# Reshaping an antibody interface against a TRASH domain

The starting design is an antibody Fv set against a TRASH domain-containing protein. Nothing here is measured in a laboratory: the structures are predicted, and each effect is judged by how a model scores the interface.

Target: MFCRHSRHKHETETNDKTKDPVCGMVIDREKAVSKSEYMGKTYYFCSLDCKKTFDENPEKYLKKRSSASGHSCC

Starting design: VH: QVQLVQSGGGVVQPGRSLKLSCLASGYNIDDDAMNWVKQRPGRGLEWIGRIIVILNSTHYNQDFKDRFTISRDKSKNTLYLQMNSLRPEDTAVYYCARGDKSEIYDWGQGTLVTVSS VL: DIQMTQSPSTLSASVGDRVTITCKASENVYDDVSWYQQKPGKAPKLLIYGADSLDTGVPSRFSGSGSGTDFTLTISSLQPDDFATYYCGQSYLVLRTFGQGTKVEVK

A model of the two together, with the target as the first chain:
């Protein structure tokens, strides 16, 4: 039996889902193809293409909308 | 200033094909996701699919995946919907729409497609 | 698929009325709900995104609320320009789905 303060939480019981910040696809963190660390936070991706795209310009994908219209960061 | 101008609709017989166009101006379609949405008379809005242009990645509503194809031409800043094996229930107004990974926010004027014998 | 169910389907109201439209998701969509206005012969227009954020240029008499599965669009004092059909939509999943619409018409 491992430590009584077990670090082996039931990750599937927590509904450990996240969204790929590039494509918006909901993924299980356990099944994510890749991840990146950016400004102290971990982001998970459904494909290596999404990771590459994110890494080239992370701030673009952390904003709600592009700046080209009136629908994003004014 | 953002405009989506649609074309390519019309009346066609069942079993035929039609290609709709959506010309974007005021922005480059490479920056965001581009969507197609169907609206039948007397029915609500039905999402067909989208293309994330920078990834050239498409996602489809399974109801349309086998007959409809989304593509784009970056040099013309234009989005397309190829519709094959058309049926009477495909009679609808078709909207192209700009969005991002989260929202759909800029809509074209719509293109009427009528499928009747 | 996530079903979005709007209530009511049709609503008769007068100018000045407080109008409330509800939308229920078949499963948790968090706050990934948008509201659209559509007038006959026109494209939908985004009003509210993220459940409660007004789109640019939308009058402050429009408000949105809710999270999880239950969402509300409110018009605090109905104006003549507000007679239209309203749709909710979820964007939690890549497969977008919309409510069936609520027609707000003159009493």
């Amino acid at each position: 039996m491992f430590c009584r303060h077990s670090r082996h939480k039931h990750e599937t019981e927590t509904n450990d889902k996240t969204k790929d910040p590039v494509c918006g696809m909901v993924i299980d963190r356990e099944k994510a193809v890749s991840k990146s660390e950016y400004m102290g936070k971990t982001y998970y991706f459904c494909s290596l293409d999404c990771k590459k795209t994110f890494d080239e310009n992370p701030e673009k994908y952390l904003k709600k909308r592009s700046s080209a219209s009136g629908h994003s960061c004014c | 200033q953002v405009q989506l101008v649609q074309s390519g609709g019309g009346v066609v017989q069942p079993g035929r094909s039609l290609k709709l166009s959506c010309l974007a101006s005021g922005y480059n379609i490479d920056d965001d996701a581009m969507n197609w949405v169907k609206q039948r008379p007397g029915r609500g809005l039905e999402w067909i699919g989208r293309i994330i242009v920078i990834l050239n990645s498409t996602h489809y509503n399974q109801d349309f995946k086998d007959r409809f194809t989304i593509s784009r031409d970056k040099s013309k800043n234009t989005l397309y919907l190829q519709m094959n094996s058309l049926r009477p229930e495909d009679t609808a107004v078709y909207y192209c729409a700009r969005g991002d990974k989260s929202e759909i926010y800029d809509w074209g004027q719509g293109t009427l497609v009528t499928v009747s014998s | 698929d996530i079903q979005m169910t709007q209530s009511p389907s049709t609503l008769s109201a007068s100018v000045g009325d407080r109008v409330t439209i509800t939308c229920k998701a078949s499963e948790n969509v968090y706050d990934d709900v948008s509201w659209y206005q559509q007038k006959p012969g026109k494209a939908p227009k985004l009003l509210i995104y993220g459940a409660d954020s007004l789109d640019t240029g939308v009058p402050s008499r429009f408000s949105g609320s809710g999270s999880g599965t239950d969402f509300t669009l409110t018009i605090s004092s109905l104006q003549p320009d507000d007679f239209a059909t309203y749709y909710c939509g979820q964007s939690y999943l890549v497969l977008r789905t919309f409510g069936q619409g609520t027609k707000v018409e003159v009493k």

Numbering runs sequentially along each chain. Binder residues are marked VH or VL, and unmarked residues in contact descriptions belong to the target.

In CDR-H2, VH Arg50 hydrogen-bonds to the backbone of target Cys23, while VH Ile52, Ile54 and Leu55 rest against target Cys23, Thr53 and Asp49, respectively. VH Lys101 lies over target Pro21 and Gly24 and bonds to the Tyr61 backbone. CDR-L3 covers target Met25 and Val26. Salt bridges join VH Asp31 to Lys60, VL Asp32 to Lys19, and VL Asp55 to Arg65.

Each round makes replacements in the parent sequence, the best design so far, and is compared with it.

## 1. VH Val53Ser, Ser102Asn, Tyr105Phe and VL Leu93Asn

This set outperforms the start in silico and becomes the parent sequence. The pose shifts, and both asparagines make new hydrogen bonds: VH Asn102 to Lys19, and VL Asn93 to the backbone of Val26, a residue the leucine only grazed. VH Phe105 keeps the contact with Arg65, and VH position 53 still has no steady partner. The amides plausibly help, though no replacement is tested alone.

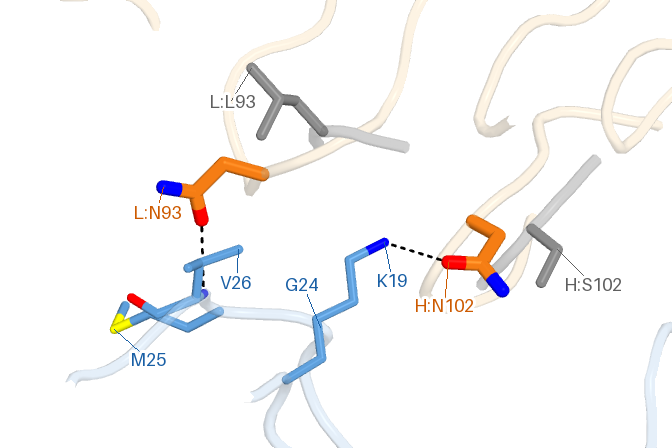
VL Leu93Asn and VH Ser102Asn near target Lys19, Met25 and Val26, with old side chains gray, new ones orange and target residues blue. Dashes in these pictures mark polar contacts in a single prediction; the text counts only contacts that most of the models share.

## 2. VH Ile54Phe and Leu55Trp

The pair ranks far worse. In the parent sequence, VH Ile54 meets Thr53, and VH Leu55 fits against Val22, Asp49 and Cys50. With the aromatics, the model cannot place the binder reliably. Two large rings may be too much beside this target helix.

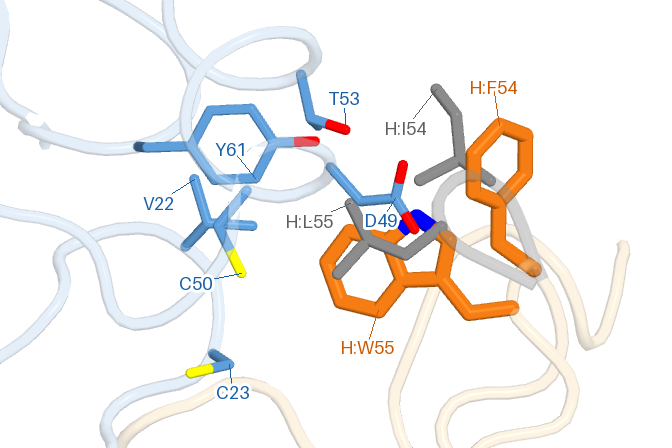
VH Ile54Phe and Leu55Trp with target Val22, Asp49, Cys50 and Thr53.

## 3. VH Ala33Ile and Ser57Met

These replacements rank higher and are carried forward. Neither old residue had a steady partner; now VH Ile33 brushes Val22 and VH Met57 lies against Cys50, while VH Leu55 gives up both contacts. Longer nonpolar side chains seem to suit this patch. VH Glu103 also gains a salt bridge to Arg65, and VL Tyr30 reaches Thr14.

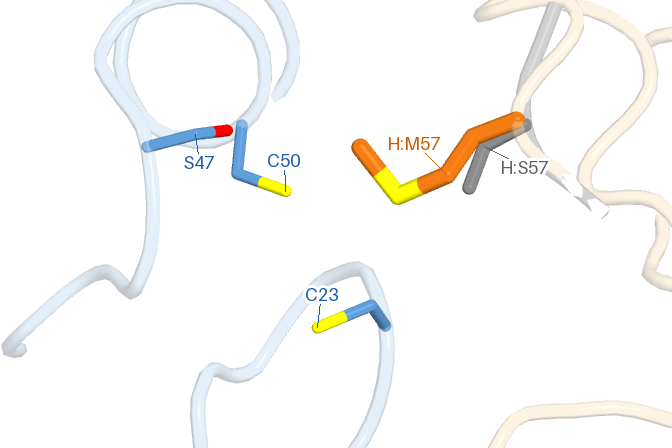
VH Ser57Met near target Cys23, Ser47 and Cys50.

## 4. VH Arg50Val, Ile52Phe, Phe105Glu and VL Tyr49Gln

The variant is far inferior by the score. VH Val50 cannot supply the arginine's hydrogen bond to Cys23, although VH Phe52 still touches that cysteine. VH Glu105 loses the ring's contact with Arg65 and forms no salt bridge, despite its complementary charge. As the pose shifts, VL Gln49 trades faint contacts with Arg65 and Ser66 for equally faint ones elsewhere. Several losses may contribute.

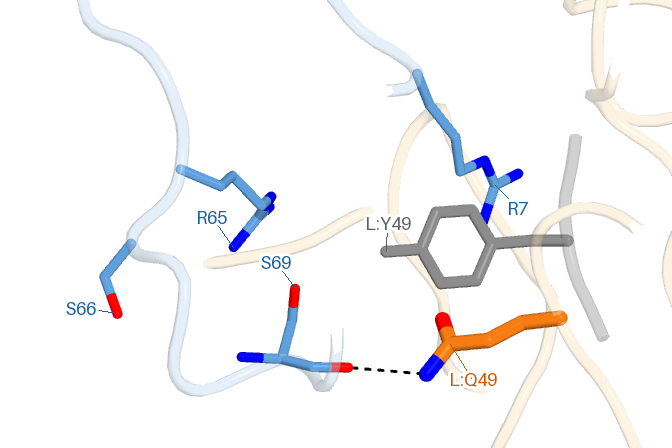
VL Tyr49Gln with target Arg7, Arg65, Ser66 and Ser69.

## 5. VH Asp30Thr and VL Tyr30Thr

The change is predicted to be harmless but brings no gain, so the parent sequence stays. A backbone hydrogen bond from VH position 30 to Lys60 fades to a light touch, and VL position 30 releases Thr12 and Thr14. These contacts appear dispensable.

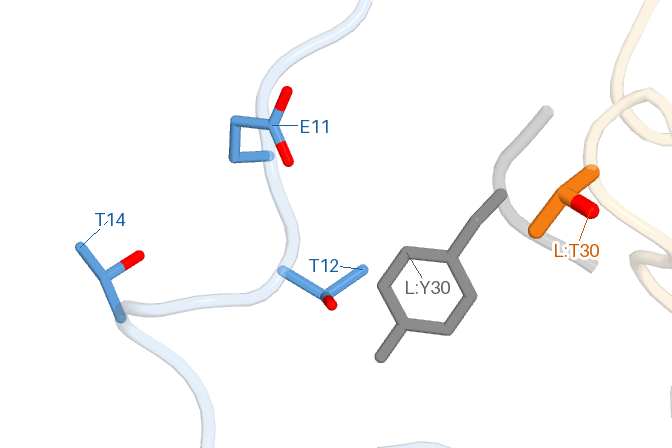
VL Tyr30Thr beside target Glu11, Thr12 and Thr14.

## 6. VH Ile52Thr and Asn102Ser

This design ranks much lower. The smaller, more polar VH Thr52 only skims Cys23, and VH Ser102 loses what had become a marginal contact with Lys19. VL Asn93 also detaches from Val26, and the VH Glu103 salt bridge disappears. Poorer nonpolar cover of the cysteine is one likely cause.

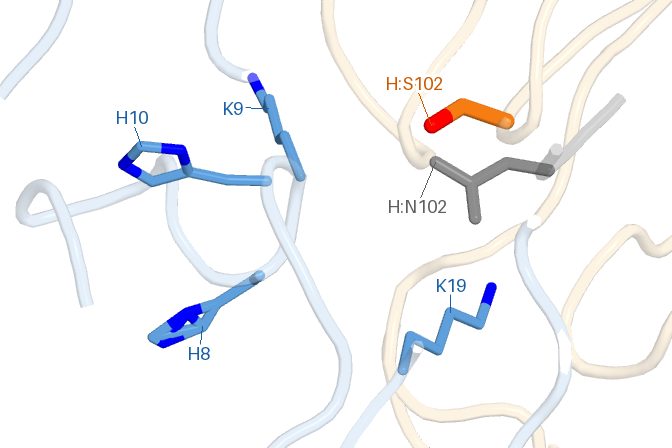
VH Asn102Ser near target His8, His10 and Lys19.

## 7. VH Phe105Trp and VL Tyr92Pro

Together these underperform in silico. VH Trp105 keeps Arg65 and adds Ser66, but VH Glu103 loses its bridge to that arginine. VL Pro92 preserves the backbone bond to Lys19 while giving up the tyrosine's packing on Thr12 and Val26. The larger ring in VH apparently does not offset these losses.

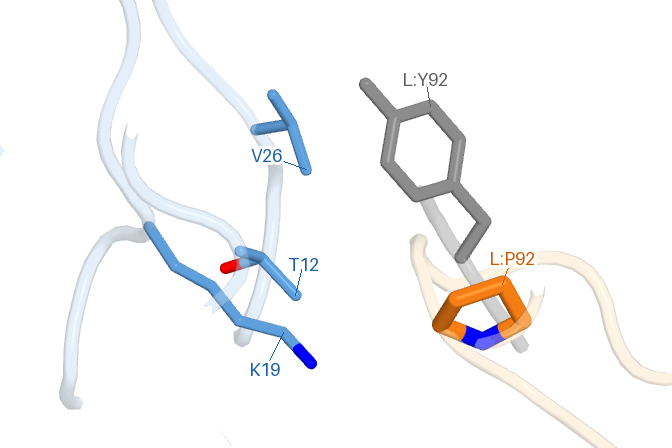
VL Tyr92Pro with target Thr12, Lys19 and Val26.

## 8. VH Asp30Gln, Arg50Tyr, Lys101Thr and Glu103Gln

The combination is predicted to be harmful. VH Gln30 and Tyr50 preserve the hydrogen bonds to Lys60 and Cys23. The short VH Thr101 keeps Gly24 and gains a backbone bond to Lys19, but lets go of Pro21 and Tyr61. Neutral VH Gln103 cannot form a salt bridge with Arg65. Lost reach and lost charge are both plausible causes.

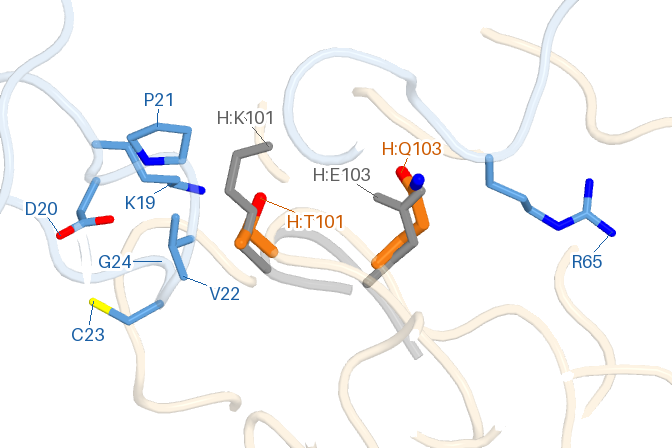
VH Lys101Thr and Glu103Gln with target Lys19, Pro21, Gly24 and Arg65.

## 9. VH Ile54Pro, Lys101Gln, Asn102Ala and Phe105Tyr

By the score, this set is markedly inferior. Yet VH Gln101 bonds to the Pro21 and Tyr61 backbones, and VH Tyr105 stays on Arg65. VH Pro54 and Ala102 shed only weak contacts, with Thr53 and Lys19. The VH Glu103 salt bridge goes too, but the contacts do not readily explain so large a fall.

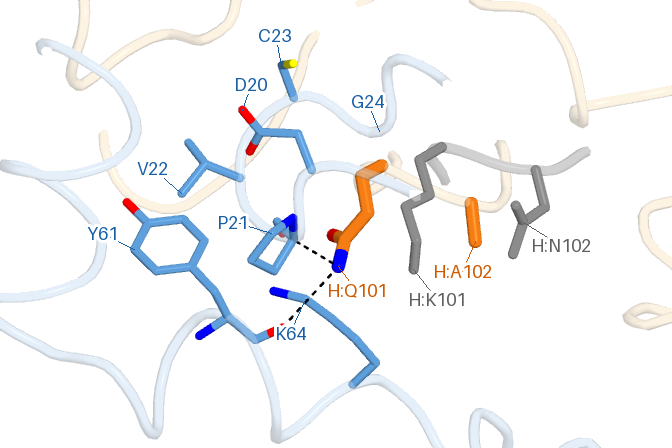
VH Lys101Gln and Asn102Ala near target Pro21, Cys23, Gly24 and Tyr61.

## 10. VH Leu55Gly and Lys101Arg

The variant underperforms badly in silico. VH Arg101 retains the lysine's contacts and adds a bond to the Pro21 backbone, whereas VH Gly55 has no side chain to lay against Asp49. The pose shifts, breaking the VH Asp31 bridge to Lys60 and the hold of VL Asn93 on Val26. Removing the leucine may unsettle the fit, though the arginine could share responsibility.

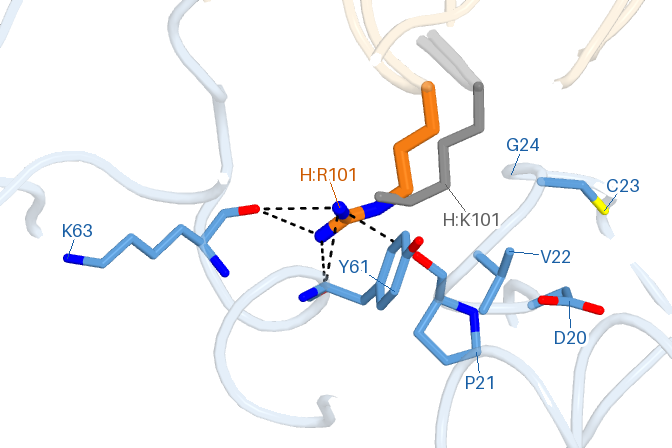
VH Lys101Arg with target Pro21, Gly24 and Tyr61.

## 11. VH Met34Ala and Ile52Leu

This pair is superior by the score and forms the new parent sequence. Leucine branches farther from the backbone than isoleucine, and VH Leu52 covers Val22 as well as Cys23. VH Leu55 regains Cys50, VH His59 meets Met25, and VH Lys101 adds a bond to the Pro21 backbone. A better shape match is plausible. VH position 34 has no steady target contact either way, but could act indirectly.

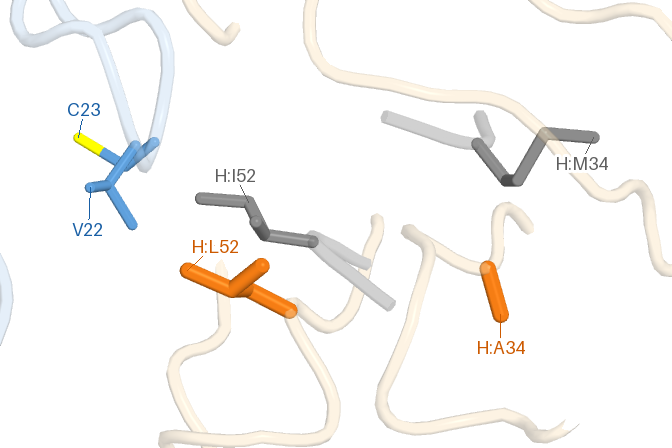
VH Ile52Leu and Met34Ala with target Val22 and Cys23.

## 12. VH Asn28Asp and VL Arg96Thr

The design ranks level with the parent sequence and is not kept. Neither position engages the target steadily before or after, which may explain why altering their charges matters little. VH His59 slips off Met25 without evident cost.

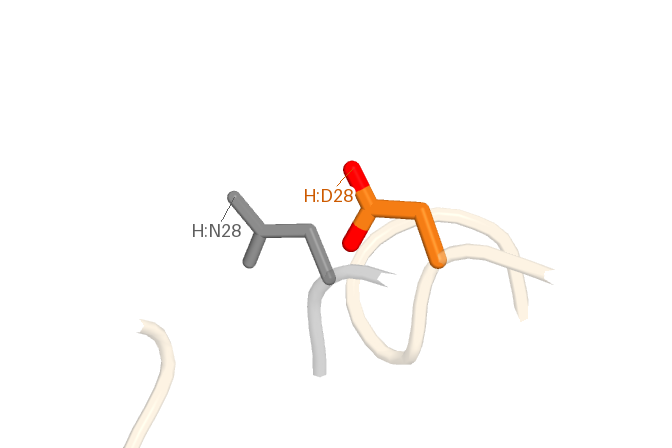
VH Asn28Asp, with no target residue near enough to draw.

## 13. VH Lys101Leu and Asn102Asp

These replacements rank lower. VH Leu101 packs against Cys23 and Gly24, but its hydrocarbon side chain cannot bond to the Pro21 and Tyr61 backbones. VH Asp102 makes no salt bridge with Lys19, and VL Asn93 leaves Val26. The missing hydrogen bonds probably contribute.

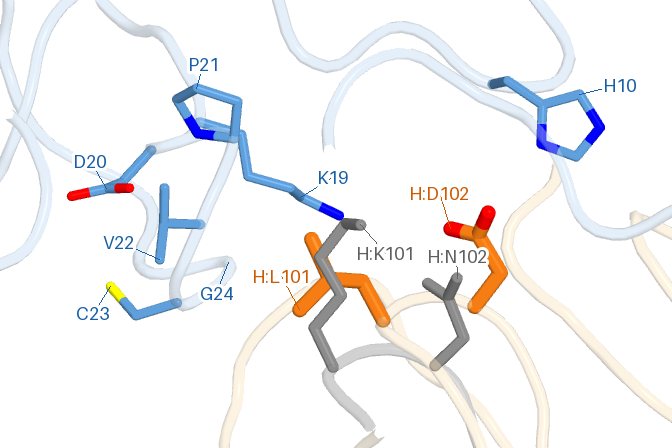
VH Lys101Leu and Asn102Asp near target Lys19, Pro21, Cys23 and Gly24.

## 14. VL Asp52Ser and Ser91Thr

The predicted effect is neutral, leaving the parent sequence in place. VL position 52 remains without a partner, while VL Thr91 turns a faint contact with Lys19 into a backbone hydrogen bond. The pose shifts, VL Asn93 loses Val26, and VH Lys101 loses its bond to Pro21. Gains and losses may cancel.

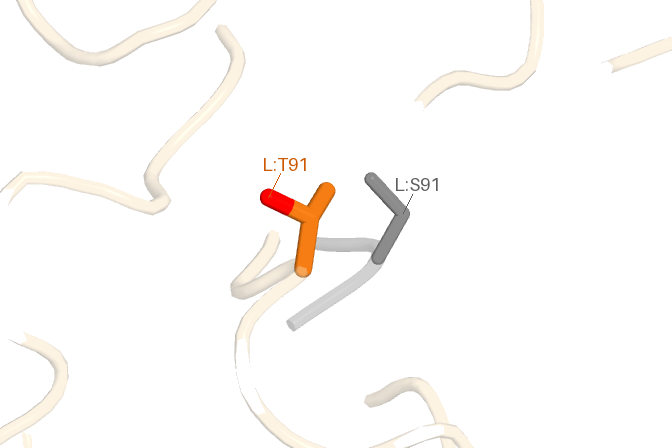
VL Ser91Thr, shown without target residues because none is close enough.

## 15. VH Leu52Thr and VL Asp55Ser

This pair is predicted to be very harmful. VH Thr52 loses Val22 and hardly reaches Cys23, echoing round 6. VL Ser55 cannot keep the salt bridge to Arg65, and VH Phe105 also leaves that arginine as the pose shifts. Two separate anchors appear to weaken at once.

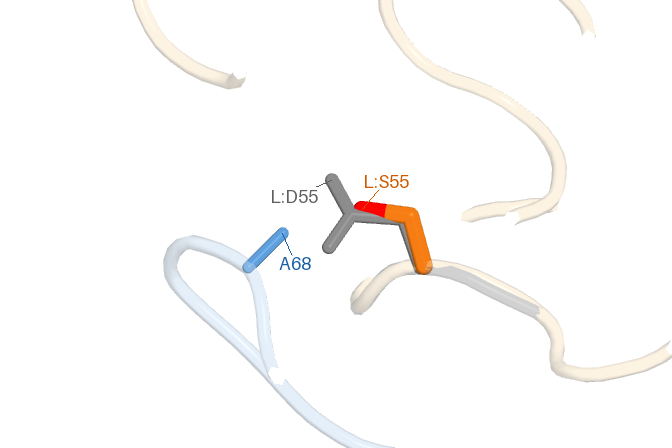
VL Asp55Ser near target Ala68, with the old binder laid onto the new pose.

## 16. VL Tyr49Asp, Tyr92Lys, Asn93Phe and Val94Leu

The set ranks worse. VL Asp49 drops the light contacts around Arg65. VL Lys92 touches Thr12 instead of Lys19 and Val26, while VL Phe93 and Leu94 lose Val26 and Met25. The VL Asp32 bridge to Lys19 also breaks, although VH Asn102 bonds to that lysine. CDR-L3 letting go of the target strand probably accounts for some of the decline.

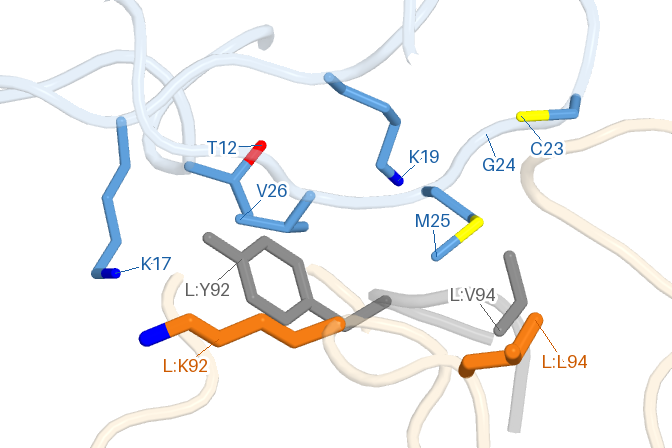
VL Tyr92Lys and Val94Leu with target Thr12, Lys19, Met25 and Val26.

## What the predictions favor

The best design comes from round 11 and ranks far higher than the start, with a confidently predicted interface. It carries VH Ala33Ile, Met34Ala, Ile52Leu, Val53Ser, Ser57Met, Ser102Asn and Tyr105Phe, plus VL Leu93Asn.

Final design: VH: QVQLVQSGGGVVQPGRSLKLSCLASGYNIDDDIANWVKQRPGRGLEWIGRILSILNMTHYNQDFKDRFTISRDKSKNTLYLQMNSLRPEDTAVYYCARGDKNEIFDWGQGTLVTVSS VL: DIQMTQSPSTLSASVGDRVTITCKASENVYDDVSWYQQKPGKAPKLLIYGADSLDTGVPSRFSGSGSGTDFTLTISSLQPDDFATYYCGQSYNVLRTFGQGTKVEVK

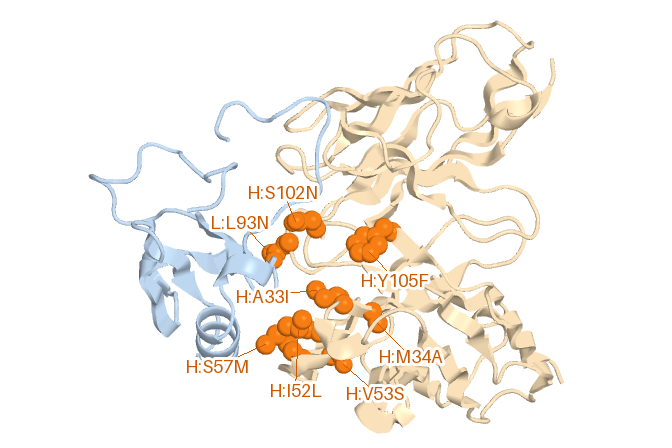
The final complex, with the target pale blue, the binder pale orange and side chains that differ from the start as orange spheres.

Because replacements come in groups, preferences at single positions remain inferences. The predictions favor medium-sized nonpolar side chains over target Val22, Cys23 and the neighboring helix, as supplied by VH Leu52, Ile54, Leu55 and Met57. They also favor hydrogen bonds to exposed target backbone: VH Arg50 to Cys23, VH Lys101 to Pro21 and Tyr61, and VL Asn93 to Val26. VL Tyr92 and Val94 complete the cover of target Val26 and Met25.

Around this center, the preferred design meets target Lys60, Lys19 and Arg65 with acidic VH Asp31, VL Asp32 and VL Asp55, and lays the VH Phe105 ring against Arg65.

The changes to avoid, on these predictions, are threonine at VH 52, paired aromatics at VH 54 and 55, glycine at VH 55, and wholesale remodeling of CDR-L3. Every variant replacing VH Lys101 or Asn102 also ranks lower, even when the hydrogen bonds of VH position 101 survive.